Q: A methionine on a helix of the target, a DNA-directed RNA polymerase from Candidatus Altarchaeota (possibly one domain of it), offers its greasy side chain to an antibody Fv. What makes a better binder at that site?

The target is: MSDEDLNTNNITIDESGKSVTVRVNPKLYKVHVIMRAADELIDDNHIIINGDPEKSIIVKFISKKDEVTREELLKTAYEFNTLLVAISGKG

The starting Fv is: VH: EVQLVQSGAEVKKPGESLKISCKGSGYNFSNSFFAWVRQMPGKGLEWMGMIFFRFGNTRYSPSFQGQVTISADKSITTAYLQWSSLKASDTAMYYCARYGIGSSRRFDYWGQGTLVTVSS VL: DIVMTQTPLSSPVTLGQPASISCRSSQSLVSPLGNTILSWLQQRPGQPPRLLIYKGSNRASGVPDRFSGSGAGTDFTLKISRVEAEDVGVYYCMQTLEEPYTFGGGTKVEIK

A model of the two together, with the target as the first chain:
């Protein structure tokens, strides 16, 4: 899968290439599910949750690694989306 | 120094309202939940619920849903626990505790507690 | 709700001897990425709870290495290798895997 395929409207890598942002629709996933999913990824990332809990929740993953590739950042975003599905299926 | 400082002890009568507070300092709590935990005299700990500071969204234990209101004022980094009508059975120690996004699902900071006594 | 069961209720211990506290959950505390979502808290007499152990075995900042946590799944143990006078208090396990978050009933450690 190319970088263009992974860098969609809901996934954005910042201009510095050091963080990835995932926009989540709170109508699809409850806020607490989003926060639980993000917390699973804390060991490798600093995490900032922002946005509007009624319209769009913004989850920013800032890699703790000294050097990180775009591909690694996109993998983080993909894993986060997978966790949303997994956690949401359990309630 | 990271601190959670709670409001002072309260002596109340049944039927009275009450709002107690928990103020965080020494850290940016915007990505934090503040939780309230009850400890009845001589008993263990009970999670009552929590509020996420940035969004103000709340989660309640089913045992406390509709019994209390949790709120926050993020401009002064303060969470609140509120009763509209106290009962004698509300006599307990109330702790606040912080759960941060990025704290590996743990309550790493605790307030000193607020003793609430409700008696005729 | 996840029920947390602690044993023993009381653990009188001679100074310098080990103590062992058991916690059992009614269901697995393993998160989707394989983390154990279990904490141990210490409450000294007259004091608020204090985090000792998180994720089953990780010591919180400032916690002496005589405290260790182990276990996985549904069975967890807190050990104090050599009990000191300052270790007197009530110890709680706590799960934060699923709401409502729940605690064990507590284990009182005291010096005999």
């Amino acid at each position: 899968m190319s970088d263009e395929d992974l860098n969609t409207n809901n996934i954005t890598i910042d201009e510095s290439g050091k963080s990835v942002t995932v926009r989540v629709n709170p109508k699809l996933y409850k806020v607490h599910v989003i926060m639980r999913a993000a917390d699973e990824l804390i060991d490798d990332n600093h995490i900032i949750i922002n946005g509007d809990p009624e319209k769009s929740i913004i989850v920013k993953f800032i890699s703790k690694k000294d050097e990180v590739t775009r591909e690694e950042l996109l993998k983080t975003a993909y894993e986060f989306n997978t966790l949303l599905v997994a956690i949401s299926g359990k309630g | 120094e990271v601190q959670l400082v709670q409001s002072g002890a309260e002596v109340k009568k049944p039927g009275e309202s009450l709002k107690i507070s928990c103020k965080g300092s020494g850290y940016n709590f915007s990505n934090s939940f503040f939780a309230w935990v009850r400890q009845m005299p001589g008993k263990g700990l009970e999670w009552m619920g929590m509020i996420f500071f940035r969004f103000g969204n709340t989660r309640y234990s089913p045992s406390f849903q509709g019994q209390v209101t949790i709120s926050a004022d993020k401009s002064i980094t303060t969470a609140y626990l509120q009763w509209s009508s106290l009962k004698a059975s509300d006599t307990a120690m109330y702790y606040c505790a912080r759960y941060g996004i990025g704290s590996s699902r743990r309550f790493d900071y605790w307030g000193q507690g607020t003793l609430v006594t409700v008696s005729s | 709700d996840i029920v947390m069961t602690q044993t023993p209720l009381s653990s009188p211990v001679t100074l310098g001897q080990p103590a062992s506290i058991s916690c059992r959950s009614s269901q697995s505390l393993v998160s989707p990425l394989g983390n154990t979502i279990l904490s141990w808290l210490q409450q000294r007499p007259g004091q608020p709870p204090r985090l000792l152990i998180y994720k089953g075995s990780n010591r919180a900042s400032g916690v002496p290495d005589r405290f260790s946590g182990s276990g996985a799944g549904t069975d967890f143990t807190l050990k104090i290798s050599r009990v000191e006078a300052e270790d007197v208090g009530v110890y709680y396990c706590m799960q934060t895997l699923e709401e409502p978050y729940t605690f064990g009933g507590g284990t009182k450690v005291e010096i005999k």

A: The answer rests on computation: every structure and change in binding here is predicted, not measured. That methionine, Met35, starts out against VH Phe33, VH Phe52 and VH Ile101. Binder residues carry VH or VL, and unlabelled ones are the target's. Numbering is sequential along each chain.

Q: VH Asn57, in CDR-H2, rests against target Val31. How's binding affected by VH p.Asn57Ile?

A: It isn't, really, in the prediction, so the starting design remains the reference, the best so far. Isoleucine keeps Val31 and reaches Pro53, but this extra nonpolar contact apparently adds little.

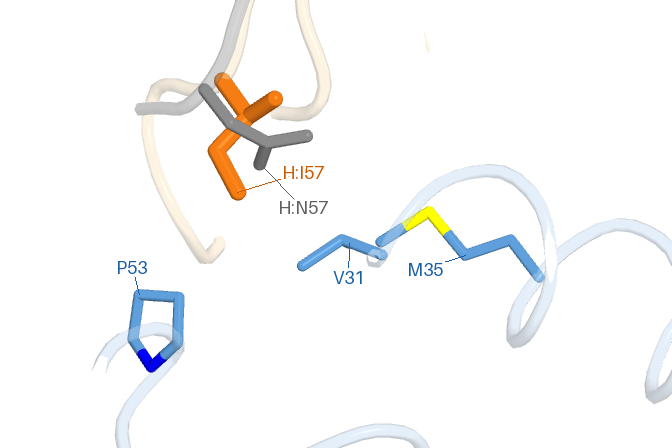
VH p.Asn57Ile, with the old side chain gray, the new one orange, and target Val31, Met35 and Pro53 blue. Only one of the repeated predictions is pictured each time, with dashes for its possible hydrogen bonds; some don't hold up in repeat predictions, and the text doesn't count them.

Q: Nearby, VH Phe55 covers Val31, Ile49, Asn50, Gly51, Pro53 and Ile57. What does VH p.Phe55Leu do to binding?

A: It weakens predicted binding. Leucine loses Val31 and Ile49 while keeping the rest. Though hydrophobic, it is probably too small to span this patch as the ring does.

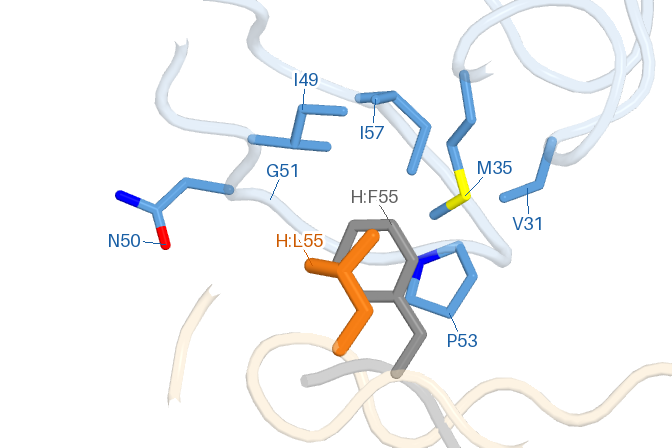
VH p.Phe55Leu among target Val31, Ile49, Pro53 and Ile57.

Q: VH Phe52 touches Met35 and Ile49, and the backbone of VL Leu97, in CDR-L3, hydrogen-bonds to Arg36. Assume VH p.Phe52Ile/VH p.Phe55Leu/VL p.Leu97Asp were introduced. Is binding predicted to drop?

A: Yes, it's predicted to drop. The aspartate adds a salt bridge to Arg36, but both VH positions lose Ile49, and the leucine keeps only Pro53 and Ile57. Lost packing plausibly outweighs the charge pair, though the individual effects can't be separated here.

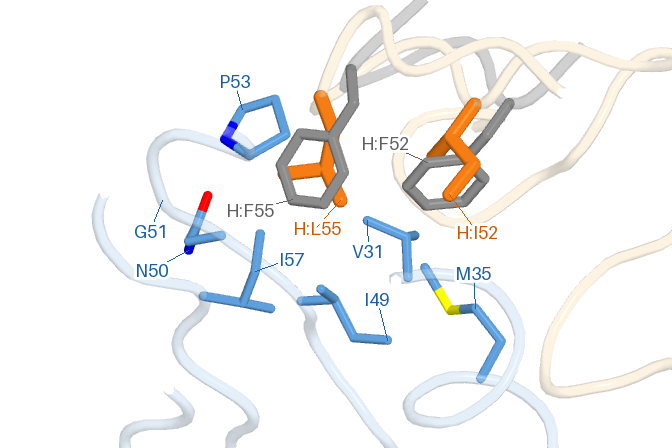
VH p.Phe52Ile/VH p.Phe55Leu near target Met35, Ile49, Pro53 and Ile57.

Q: VH Asn31, in CDR-H1, hydrogen-bonds to the backbone of Ile49, on a target strand. Does VH p.Asn31Gln make this a weaker binder?

A: No, a stronger one by prediction, and it becomes the reference. Glutamine keeps the bond and also lies against Ile48 and Ile49, probably thanks to its extra methylene. Elsewhere, VL Leu33 gains a backbone hydrogen bond to Glu40, while those from VH Arg54 to Ile49 and VL Leu97 to Arg36 disappear.

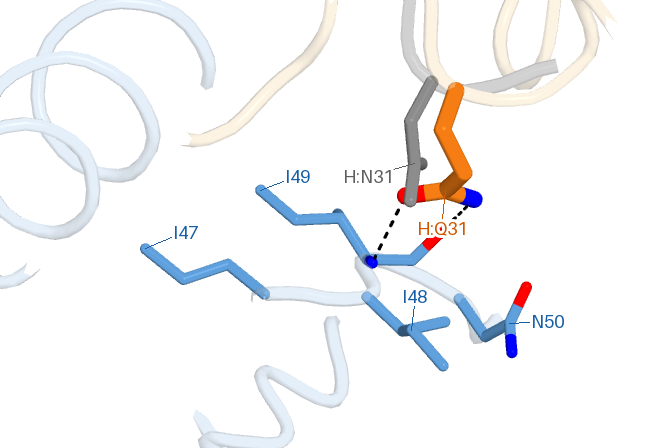
VH p.Asn31Gln beside target Ile47, Ile48, Ile49 and Asn50.

Q: In this reference, VH Phe55 contacts Val31, Met35, Ile49, Asn50, Pro53 and Ile57. Describe how the VH p.Phe55Asn variant binds by comparison.

A: It's predicted to bind far more weakly. The pose shifts, and asparagine retains only Pro53. A small polar amide seems a poor cover for such a hydrophobic surface.

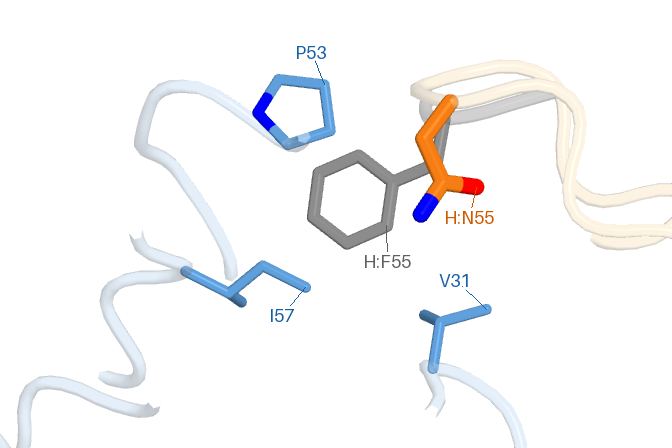
VH p.Phe55Asn near target Val31, Pro53 and Ile57, with the old binder laid onto the new pose.

Q: How's binding affected by VH p.Phe55Arg, which replaces the same ring on the same patch?

A: Very negatively, as computed. No reliable pose emerges, so new contacts can't be described. Arginine has ample length, but burying its charge among nonpolar residues is probably costly.

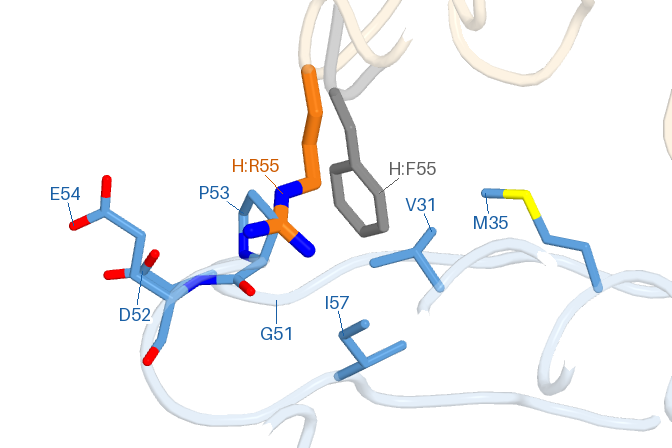
VH p.Phe55Arg laid onto the earlier design's pose, near target Val31, Met35, Pro53 and Ile57.

Q: VH Ser104, in CDR-H3, only grazes Asp39 and Ile42. What does VH p.Ser104Arg do to binding?

A: Nothing notable; predicted binding holds steady, and the reference stands. Arginine leans on Ile42 and forms a salt bridge with Asp43. The cost of desolvating and ordering a flexible side chain may cancel the benefit.

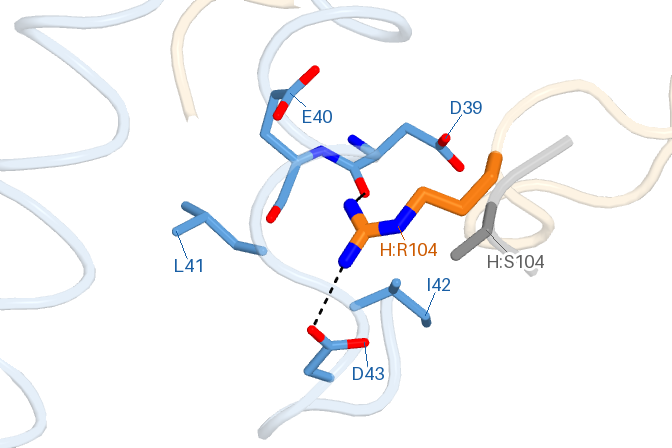
VH p.Ser104Arg with target Asp39, Ile42 and Asp43.

Q: VL Glu98, in CDR-L3, has no lasting contact with the target. Assume VL p.Glu98Asp were introduced. Is binding predicted to drop?

A: No, it's predicted to stay level, and the mutation isn't kept. Aspartate pairs with Arg36, but this salt bridge also seems worth little, perhaps because water competes for both charges.

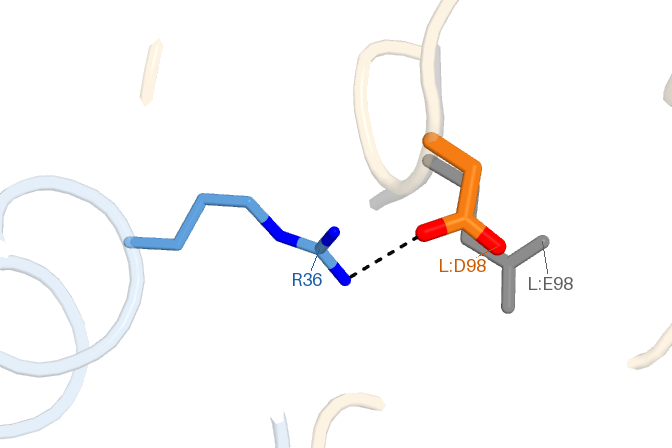
VL p.Glu98Asp with target Arg36.

Q: VH Gln31 lies along Ile48 and Ile49 and bonds to the latter's backbone. Does VH p.Gln31Tyr make this a weaker binder?

A: Yes, weaker in the prediction. Tyrosine preserves both interactions with Ile49 but loses Ile48. VH Phe55 also loses Met35, and VL Leu33 its bond to Glu40. The rigid ring may fit the strand less well than a slender amide.

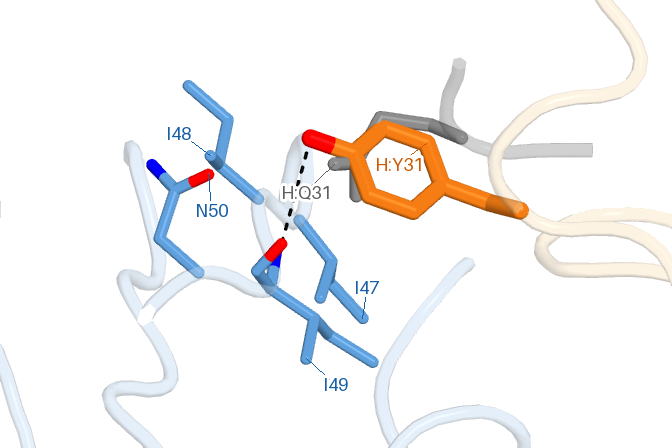
VH p.Gln31Tyr beside target Ile48 and Ile49.

Q: VH Ile101, in CDR-H3, sits against Met35, Ile47 and Ile49. Describe how VH p.Gln31Tyr/VH p.Phe55His/VH p.Ile101Trp, which also alters the strand contact and the ring over Pro53, binds compared with the reference.

A: It's expected to bind far more weakly, and there's no trustworthy pose to read contacts from. Histidine may be too polar and tryptophan too bulky, but neither is tested alone.

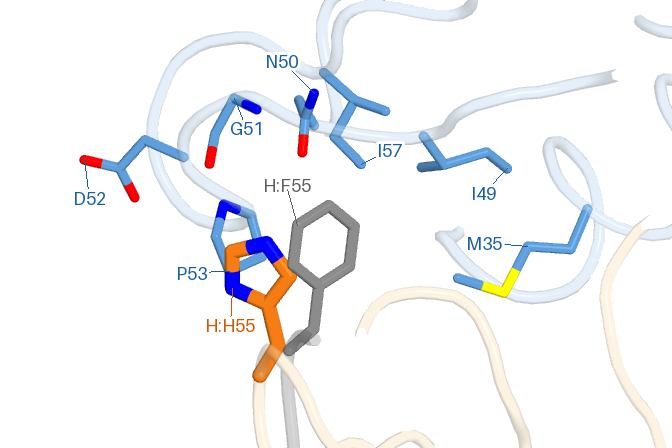
VH p.Phe55His near target Met35, Ile49 and Pro53, with the variant laid onto the earlier design's pose.

Q: VH Arg106, also in CDR-H3, makes no consistent target contact. How's binding affected by VH p.Arg106Tyr?

A: Hardly at all, as modelled, so the arginine stays. Tyrosine doesn't engage the target either, which likely explains the indifference.

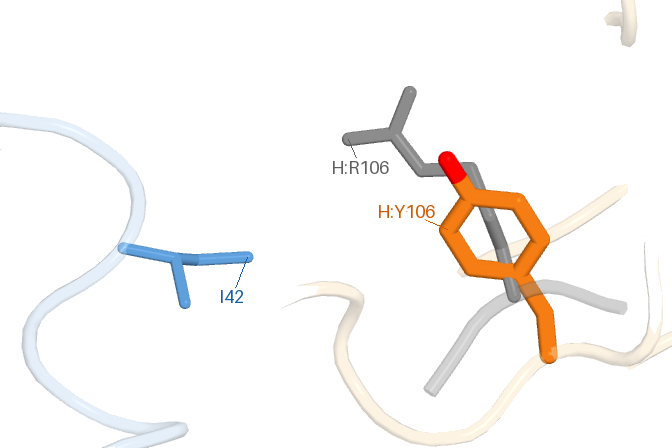
VH p.Arg106Tyr with target Ile42.

Q: Back at VH Gln31, with its hold on Ile48 and Ile49, what does VH p.Gln31Asp do to binding?

A: It weakens computed binding. Aspartate merely brushes Ile49, although VH Arg54 regains its bond to that backbone. Being shorter and unable to donate a side-chain hydrogen bond, aspartate probably can't do either of glutamine's jobs.

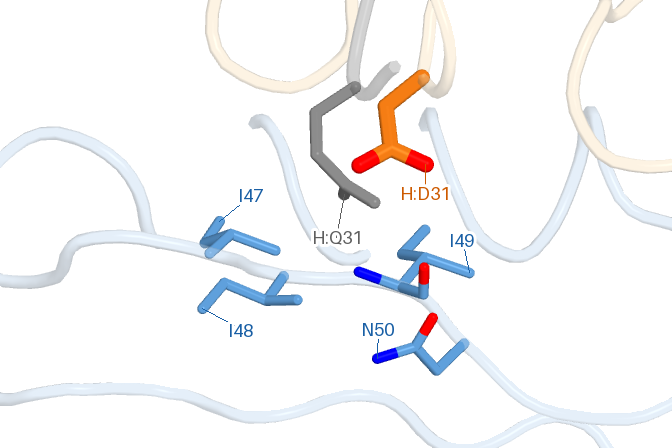
VH p.Gln31Asp beside target Ile48, Ile49 and Asn50.

Q: In CDR-L1, VL Pro32 contacts Glu40 and Leu83, and VL Asn35 skims Glu40 and Asp43. VH Ser104 still grazes Asp39 and Ile42. Assume VH p.Ser104Ala/VL p.Pro32Ile/VL p.Asn35His were introduced. Is binding predicted to drop?

A: No, it's predicted to rise, and all three mutations enter the reference. VL Ile32 meets Leu83 and Ile87, and its backbone hydrogen-bonds to Glu40, plausibly through the amide hydrogen that proline lacks. VL His35 rests on Glu40 and bonds to its backbone, while VH Ala104 scarcely reaches Ile42. The contacts suggest a better CDR-L1 fit, but no single mutation can be credited.

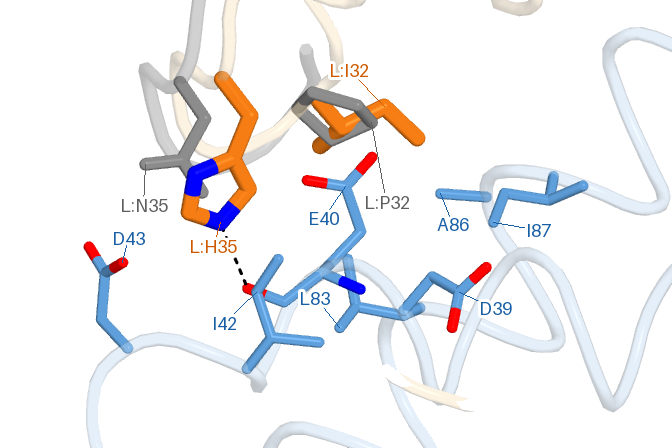
VL p.Pro32Ile/VL p.Asn35His with target Glu40, Asp43, Leu83 and Ile87.

Q: VH Tyr99, in CDR-H3, has no stable contact with the target. Does VH p.Tyr99Gln make this a weaker binder?

A: No, predicted binding is about unchanged, and the reference keeps tyrosine. Glutamine also stays clear of the target. VH Phe55 loses its Met35 contact, apparently at little cost.

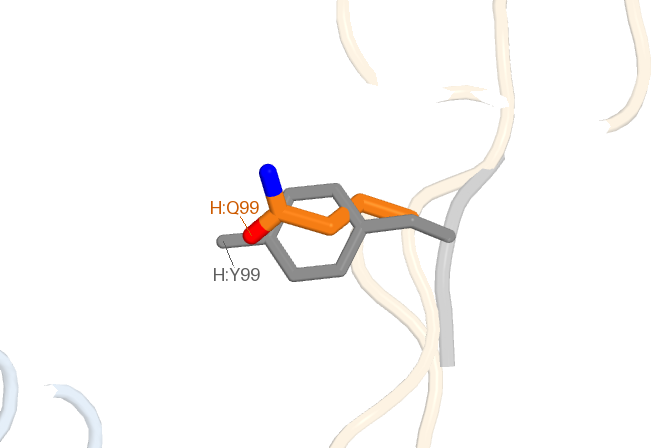
VH p.Tyr99Gln, with no target residue close enough to draw.

Q: VL Ile37, in CDR-L1, likewise has no persistent target contact. Describe how the VL p.Ile37Leu variant binds compared with the reference.

A: It's predicted to bind more tightly and becomes the reference. Leucine doesn't engage the target either, so direct contacts don't explain the gain. VL His35 now reaches Ile42, which may reflect a subtle resettling of the loop.

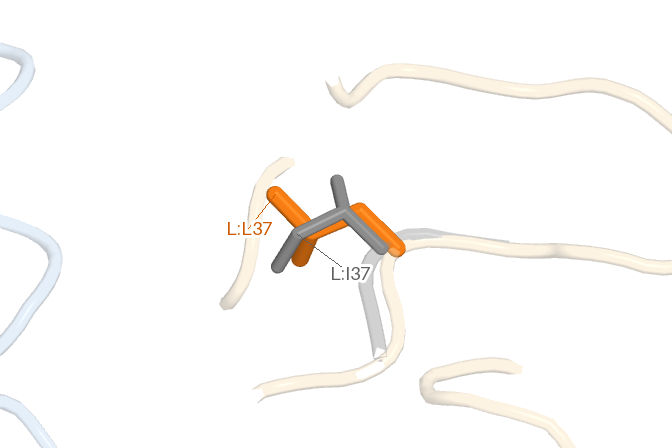
VL p.Ile37Leu, with no target residue near enough to show.

Q: Which design comes out best overall?

A: The one carrying VH p.Asn31Gln/VH p.Ser104Ala/VL p.Pro32Ile/VL p.Asn35His/VL p.Ile37Leu. It's predicted to bind far better than the start, with a confidently modelled interface.

Its sequence is: VH: EVQLVQSGAEVKKPGESLKISCKGSGYNFSQSFFAWVRQMPGKGLEWMGMIFFRFGNTRYSPSFQGQVTISADKSITTAYLQWSSLKASDTAMYYCARYGIGSARRFDYWGQGTLVTVSS VL: DIVMTQTPLSSPVTLGQPASISCRSSQSLVSILGHTLLSWLQQRPGQPPRLLIYKGSNRASGVPDRFSGSGAGTDFTLKISRVEAEDVGVYYCMQTLEEPYTFGGGTKVEIK

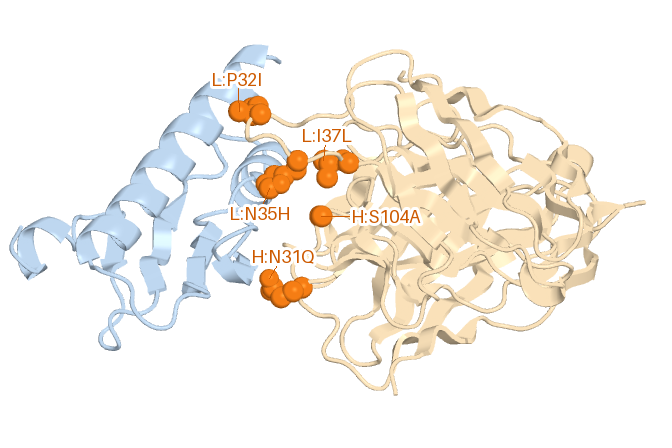
The whole final complex, with the target pale blue, the binder pale orange and side chains that differ from the start as orange spheres.

Q: So what does this target want from a binder?

A: The predictions favor broad hydrophobic cover around Met35 and Ile49. Phenylalanine at VH 55 outperforms every replacement tried, with VH Phe33, VH Phe52 and VH Ile101 completing the cover. At VH 31 they favor glutamine, which bonds to the strand's backbone while reaching Ile48.

Around Glu40, they favor a CDR-L1 that combines hydrogen bonds with packing: VL Ser31, VL Ile32, VL Leu33 and VL His35 all bond to that residue, the two aliphatic side chains meet Leu83, and VL Leu37 seems to help indirectly. Salt bridges from VH Arg105 to Asp39 and VL Lys55 to Asp43 accompany these contacts, but extra ones bring no clear predicted gain.

The changes to avoid, on these predictions, are smaller, polar or charged side chains at VH 55, and a short acid or bulky ring at VH 31.